# Reviewing a minibinder for a Lapidilactobacillus YslB family protein

Target, a YslB family protein or one domain of it: MNWQSIQELLKQRPEDFQGYLDRDILLPLLLGEDTADLSYWLGKSLARRLPLAEWDDLVSFFARADWGELSLISQKKSVTELRLQGPTVAKRLAFPATASFSLETGFVAQTREQQLGFLTEASFTVDARHQRVSLRIQTDLKDPVAQPRPEFIQLTTPVADSAPTE

Starting binder, 87 residues: LLEAVLELYEEVKSLLENSPDAGSSFVKKIIFIADEFSDALIRMDRRLRRRAADGDDDDDRSEREEEEFVRFAMAFMRFLERIAAAA

Backbone model:
């Protein structure tokens, strides 16, 4: 934790401080020097308690949680690549020495594991120049998870069976 | 390593549960987080055992998973030590 840099952020970019406080100051105060490593597993824990049904729910959750704008870049059988960007991401990356996206990455990994039924892990890479984060999700199609599928949550309302419009 | 970390986890959990603040929302949340890390460590160990039983079809993968297990176990131990020092 670099308190001198945090003090400068508070003084010079006060409008960015709110978005920085909970993820880049308070969480490390609780978890210590291993915050990034531990946050990945906390993200998985959160996903087990908020089991999102499908891709659109994941995008909606990121918007509602103010984690950023999540988009699909490519989807292959065992590897999915995502991009995370938007104003919240840009603000956190404006102070790039400390920003970590391990929590979001763990959440995505566990969410996809529950949806697909196979062991899934993920990693992230920061592109500070373009103010975005790349997520790489890798599913092991040879390693099915033993747990039954959870009672999924839908954040987007399906309209395919809606009453006829007249 | 698993046994040592889980013994420390049980000691720290007992310390928190017997503290004057055991009923507080904050202490309950810390115990919940420790419980989640304990569960994660056990799941990683089970996966390592299963892959060892299947042989070493992918030595690099097995080495990475063992390294991840050790790294997380050490991180969890340091977290538990921070909690114990604050109690």
């Amino acid at each position: 934790m670099n308190w001198q840099s945090i003090q400068e952020l508070l003084k010079q970019r006060p409008e960015d401080f709110q978005g920085y406080l909970d993820r880049d100051i308070l969480l490390p105060l609780l978890l210590g020097e291993d915050t990034a490593d531990l946050s990945y597993w906390l993200g998985k824990s959160l996903a087990r308690r908020l089991p999102l049904a499908e891709w659109d729910d994941l995008v909606s959750f990121f918007a509602r949680a103010d984690w950023g704008e999540l988009s699909l870049i490519s989807q292959k059988k065992s590897v999915t690549e995502l991009r995370l960007q938007g104003p919240t991401v840009a603000k956190r990356l404006a102070f790039p020495a400390t920003a970590s996206f391990s929590l979001e990455t763990g959440f995505v990994a566990q969410t996809r594991e529950q949806q697909l039924g196979f062991l899934t892990e993920a990693s992230f890479t920061v592109d500070a120049r373009h103010q975005r984060v790349s997520l790489r999700i890798q599913t092991d199609l040879k390693d099915p998870v033993a747990q039954p599928r959870p009672e999924f949550i839908q954040l987007t309302t399906p309209v395919a069976d809606s009453a006829p419009t007249e | 390593l698993l046994e040592a970390v889980l013994e420390l986890y049980e000691e720290v959990k007992s310390l928190l549960e017997n503290s004057p603040d055991a009923g507080s929302s904050f202490v309950k949340k810390i115990i919940f987080i420790a419980d989640e890390f304990s569960d994660a460590l056990i799941r990683m160990d089970r996966r390592l055992r299963r892959r060892a039983a299947d042989g070493d079809d992918d030595d690099d993968r097995s080495e990475r998973e063992e390294e991840e297990f050790v790294r997380f176990a050490m991180a969890f131990m340091r977290f538990l030590e921070r909690i114990a020092a604050a109690a």

The site is mostly helical. It has a hydrophobic patch (target L29, L30, L31, L38, W41 and L42), an acidic edge (E33, D34 and D37), and a polar stretch where S45 lies beside R48 and R49. Target E121, D140 and D143 sit further out. The binder faces this surface with helices 2 and 3.

Every structure, gain, loss and tie described here is a computed estimate, not a measurement. Each candidate applies several swaps to the parent, the best design up to that point. Swaps always refer to binder residues.

## 1. R47H, A75K, R78D

These swaps are predicted to weaken binding greatly. No reliable complex emerges, so only the old contacts offer clues. Binder R47 pairs with target E121, A75 rests against target D34 and L38, and R78 pairs with target E33 and D34. Aspartate at 78 would probably repel that acidic edge.

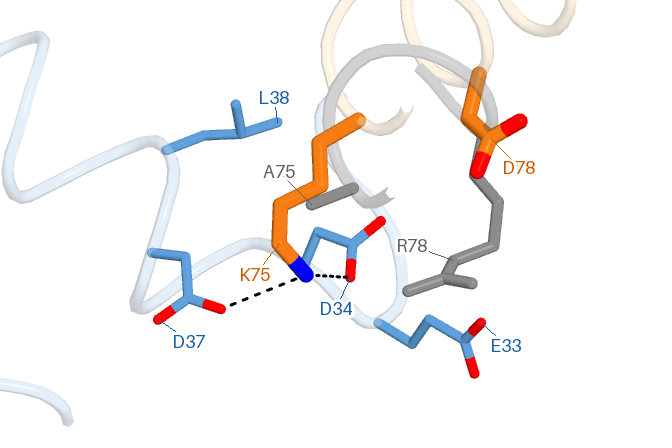
A75K and R78D near target E33, D34, D37 and L38, with old side chains gray, new ones orange and target residues blue. These views use one predicted model apiece and draw its polar contacts as dashes; the text counts only contacts that most of the models share.

## 2. E36K, R47V, F72H

Modelled binding is much weaker, again without a dependable placement. In the parent, E36 hydrogen-bonds to target S45 and pairs with R48 and R49, so lysine would face its own charge. F72H puts a polar ring where phenylalanine covers target L38 and W41, and R47V removes the charge that pairs with target E121.

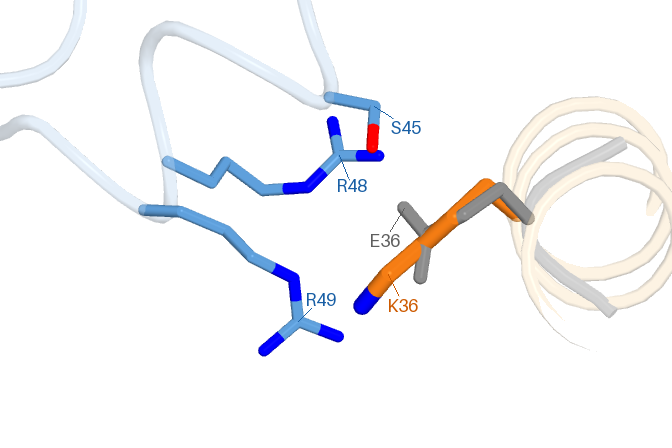
E36K, laid onto the parent's pose, beside target S45, R48 and R49.

## 3. A40G, R61H, R71K

The model suggests that affinity ends up lower than before. K71 gains a salt bridge to target D37, but H61 loses arginine's bridge to target D140, and G40 only grazes target W41. Glycine may also destabilize helix 2.

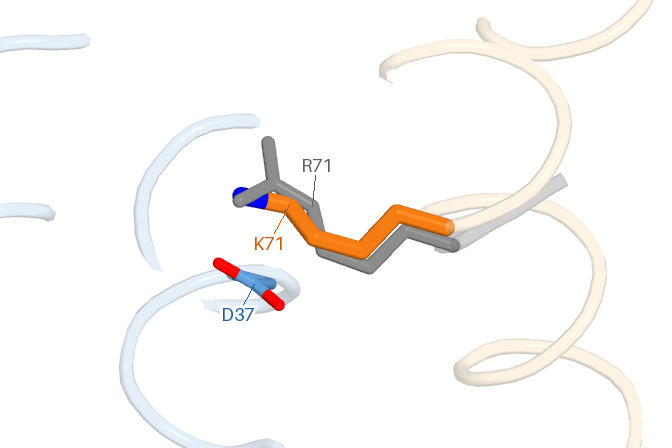
R71K beside target D37.

## 4. V27G, K29M, R61H

Together these swaps strengthen predicted binding. This time H61 hydrogen-bonds to target D140. M29 brushes target L30, and position 27 stays off the interface. Since R61H appears here too, it is unlikely to explain candidate 3 alone. This becomes the parent.

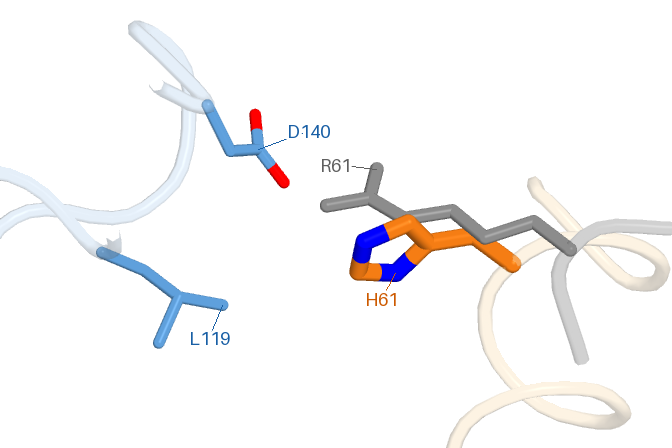
R61H near target L119 and D140.

## 5. I30A, M44L, A86M

Computed binding is stronger. L44 keeps methionine's contact with target W41, M86 just reaches target L29, and A30 gives up isoleucine's contact with target L30. Leucine suits both a helix and a tryptophan neighbor, but the contacts do not clearly explain the gain. All three swaps carry forward.

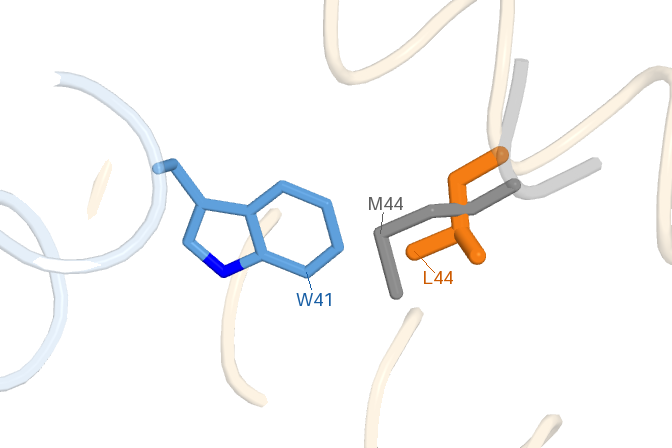
M44L beside target W41.

## 6. L48V, D56E, E66V

The model puts affinity far below the parent's. None of these positions holds the target steadily, though E56 now grazes target K142. Yet the binder shifts: F37 leaves target L38 and L42, and E36 loses its bridge to target R49. Valine is a poor helix former, so the swaps at 48 and 66 may disturb the scaffold.

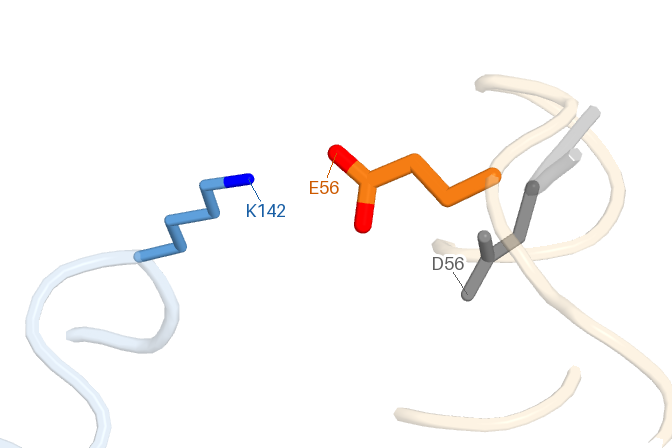
D56E near target K142, with the old binder laid onto the new pose.

## 7. E3Y, F26L, A40T

The predicted effect is to strengthen binding. Where alanine only skims target W41, T40 sits against it and hydrogen-bonds to target S45 and R48. Threonine's methyl and hydroxyl suit this border between nonpolar and polar surface, making it the likeliest contributor. L26 keeps the contact with target L30, and Y3 lies away from the site. Binder I33 gains target L42, while R47 lets go of target L119 and E121. This is the new parent.

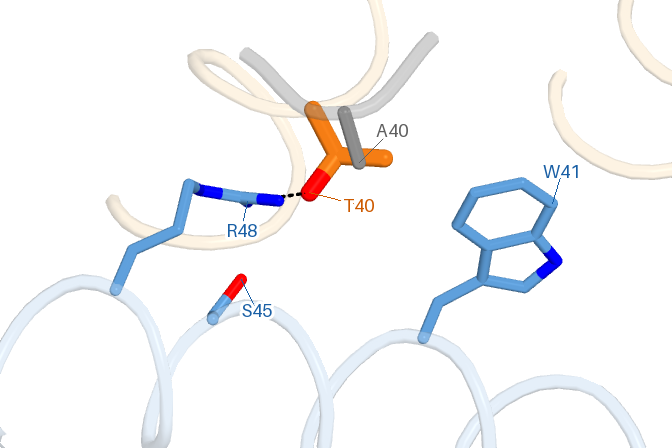
A40T among target W41, S45 and R48.

## 8. F32R, I33K, A75L

Binding is expected to be much weaker. K33 brings a charge against target L30 and L42, where isoleucine offers a purely nonpolar surface to L31 and L42. R32 loses a faint contact with target R49. L75 trades target L38 for D37, and binder F72 also loses L38. Disruption of the leucine patch is a plausible cause.

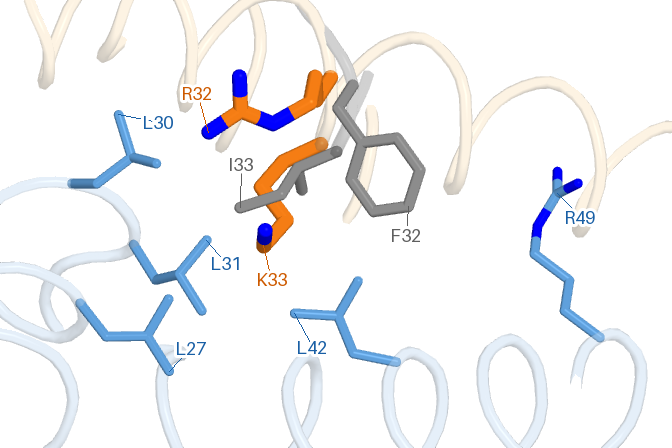
I33K and F32R near target L27, L30, L31, L42 and R49.

## 9. F37N, R64H, F72L

The model suggests a steep drop in affinity. F37 spans target L31, L38 and L42, whereas the small, polar N37 only grazes L38 and W41. L72 keeps target W41 but loses L38, and H64 drops a marginal contact with target L119. Binder F79 picks up L38, apparently too little to replace the two rings.

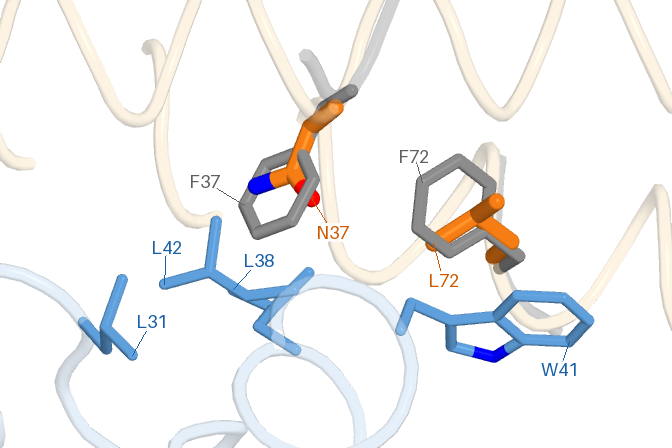
F37N and F72L near target L31, L38, W41 and L42.

## 10. D56E, H61A, E68I

These swaps leave predicted binding about as it is. A61 loses the hydrogen bond to target D140. I68 keeps the contact with target W41 without glutamate's like charge near target E121, and binder R47 pairs with E121 again. These effects may cancel, or may all be minor. E56 makes no lasting contact, and its tolerance here points toward the valines in candidate 6. The parent stays.

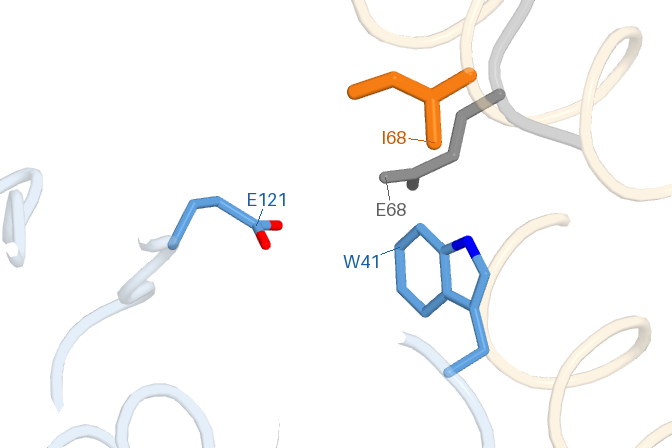
E68I near target W41 and E121.

## 11. R43D, A75R, R82Y

Modelled binding is weaker, despite new contacts. R75 forms a salt bridge with target D37. Y82 keeps the hydrogen bond to the backbone of target L29 and spreads along L29 to G32. However, D43 loses arginine's contact with target R48 and its hydrogen bond to Q147, while binder F37 and F79 lose target L31 and L30, respectively. The bulkier residues may unsettle the existing fit.

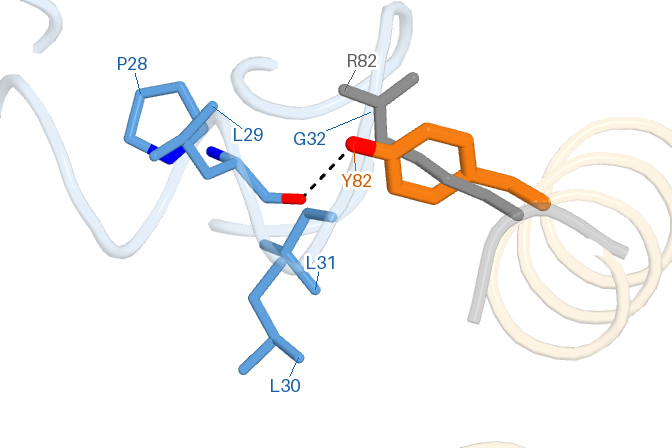
R82Y alongside target P28, L29, L30, L31 and G32.

## 12. E36Y, F37N, F72R

The model places affinity much lower than before, and the binder moves. Y36 lies against target R48 and Q147, with no bridge to R49. N37 hydrogen-bonds to target W41, S45 and R48, while R72 reaches target Y40, W41 and A122. Both leave the leucines, and the new hydrogen bonds seem a poor substitute for that burial.

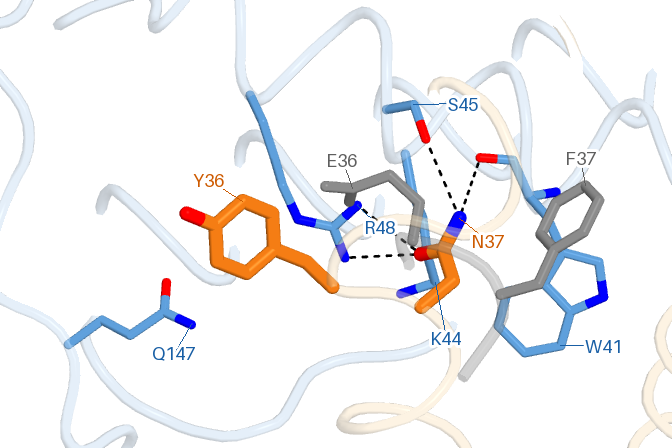
F37N and E36Y near target W41, K44, S45, R48 and Q147, with the old binder laid onto the new pose.

## 13. I33L, H61Q, A75E

Predicted binding is essentially unchanged. L33 stays nonpolar, keeping target L42 and exchanging L31 for L30. Q61 loses the bond to target D140. E75 keeps its contact with target L38 and is tolerated even beside the like charges of D34 and D37, perhaps because this edge is exposed to water. Nothing carries forward.

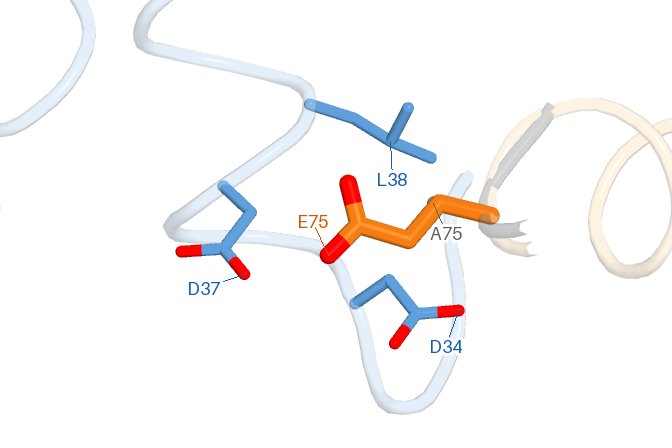
A75E beside target D34, D37 and L38.

## 14. F37K, R64T, F72E

Computed binding is far weaker, and the model cannot place the binder with confidence. Charges replace both rings that cover target L31, L38, W41 and L42, and burying them would probably be costly. R64 has only a slight contact with target L119 to lose.

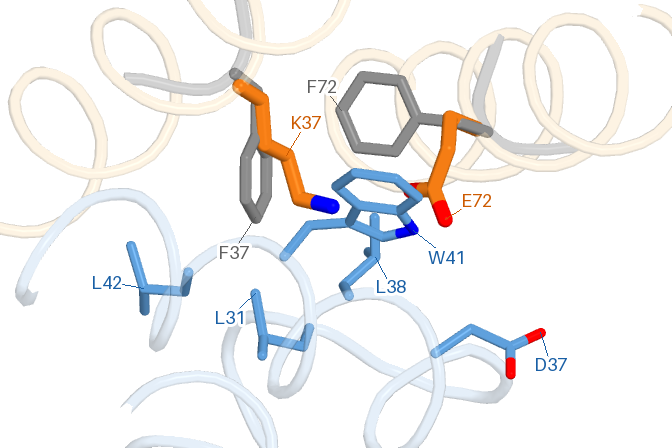
F37K and F72E, laid onto the parent's pose, near target L31, D37, L38, W41 and L42.

## 15. L26F, R50Y, I83V

The model suggests that affinity stays about where it was. Binder F26 touches the target's L26 as well as L30, V83 settles against target L30, and Y50 loses a glancing contact with target A146. The rim seems to accept nonpolar residues of different sizes. The parent is kept.

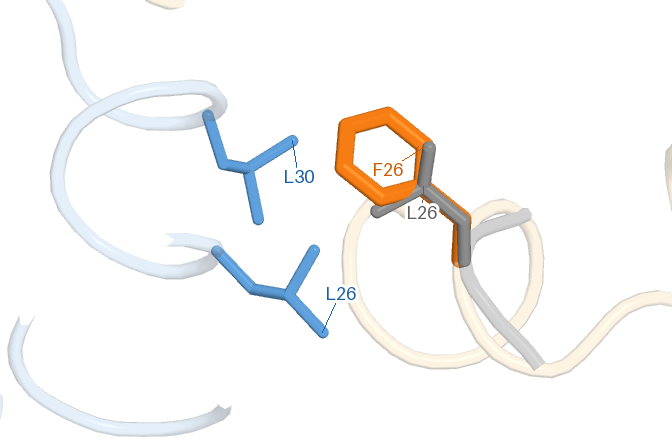
L26F beside the target's L26 and L30.

## 16. L26I, E36Y, F72R

These swaps are predicted to weaken binding sharply, with no trustworthy complex. L26I is a conservative change beside target L30. The likelier causes are the swaps shared with candidate 12, which remove the acid facing target R49 and the ring over target L38 and W41. Retaining binder F37 is not enough.

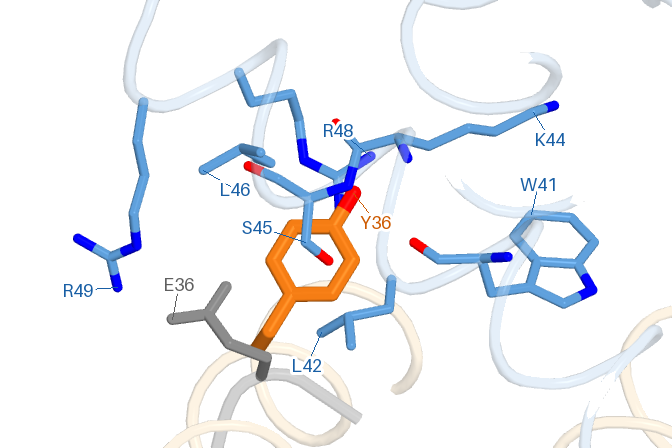
E36Y, laid onto the parent's pose, near target W41, L42, K44, S45, L46, R48 and R49.

## 17. T40N, F76M, R82E

Modelled binding is weaker. N40 keeps threonine's contacts and adds a hydrogen bond to the backbone of target W41. M76, like phenylalanine, only skims target L38. E82 is the likeliest cause: it cannot donate arginine's hydrogen bond to the backbone of target L29, and it brings an acid toward the acidic edge. Binder I33 and F79 also lose target L42 and L30, respectively.

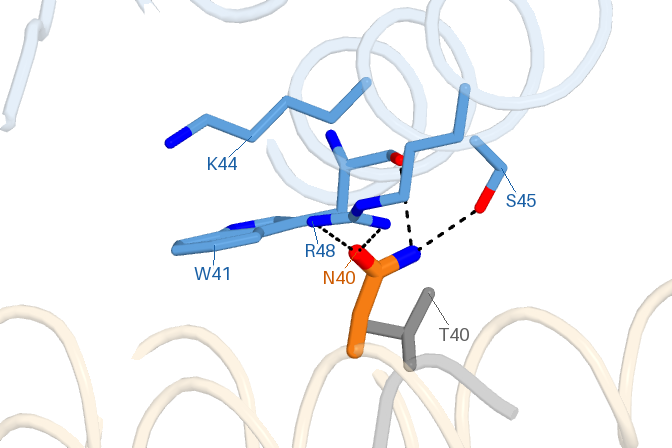
T40N among target W41, K44, S45 and R48.

## What the target asks of a binder

The best design is candidate 7, predicted to bind far better than the start, with a confidently modelled interface. It carries E3Y, F26L, V27G, K29M, I30A, A40T, M44L, R61H and A86M.

Final sequence: LLYAVLELYEEVKSLLENSPDAGSSLGKMAIFIADEFSDTLIRLDRRLRRRAADGDDDDDHSEREEEEFVRFAMAFMRFLERIAAMA

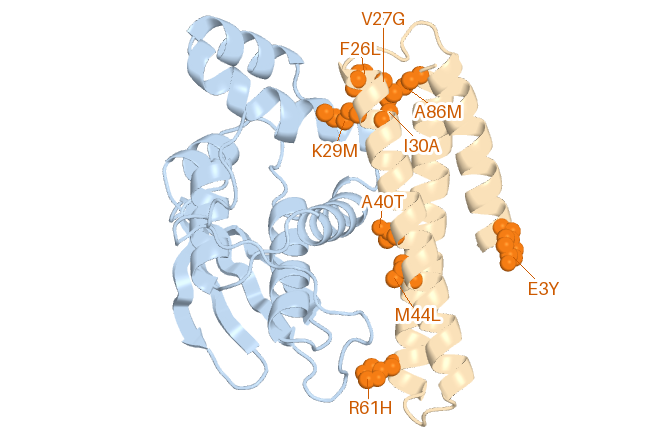
The final complex, with the target pale blue, the binder pale orange and side chains that differ from the start as orange spheres.

No swap is tested alone, so each preference is an inference. The predictions favor a hydrophobic center, with binder F37 and F72 over target L31, L38, W41 and L42, supported by I33 or L33, L44 and F79. Every candidate that replaces F72 fares far worse, though changes at 36 or 37 always accompany it.

Around that center, they favor an acid at binder 36 facing target R49, and a compact hydrogen-bonding residue such as threonine at 40 for target S45 and R48. They also favor keeping binder R78 against target E33 and D34, and R82 at the backbone of target L29. Positions 26, 61, 68 and 83 appear more forgiving.

The predictions argue against polar or charged residues on the leucine patch, charge reversals at binder 36, 78 or 82, and poor helix formers at 48 and 66. Extra salt bridges or hydrogen bonds do not appear to compensate for a disturbed hydrophobic fit.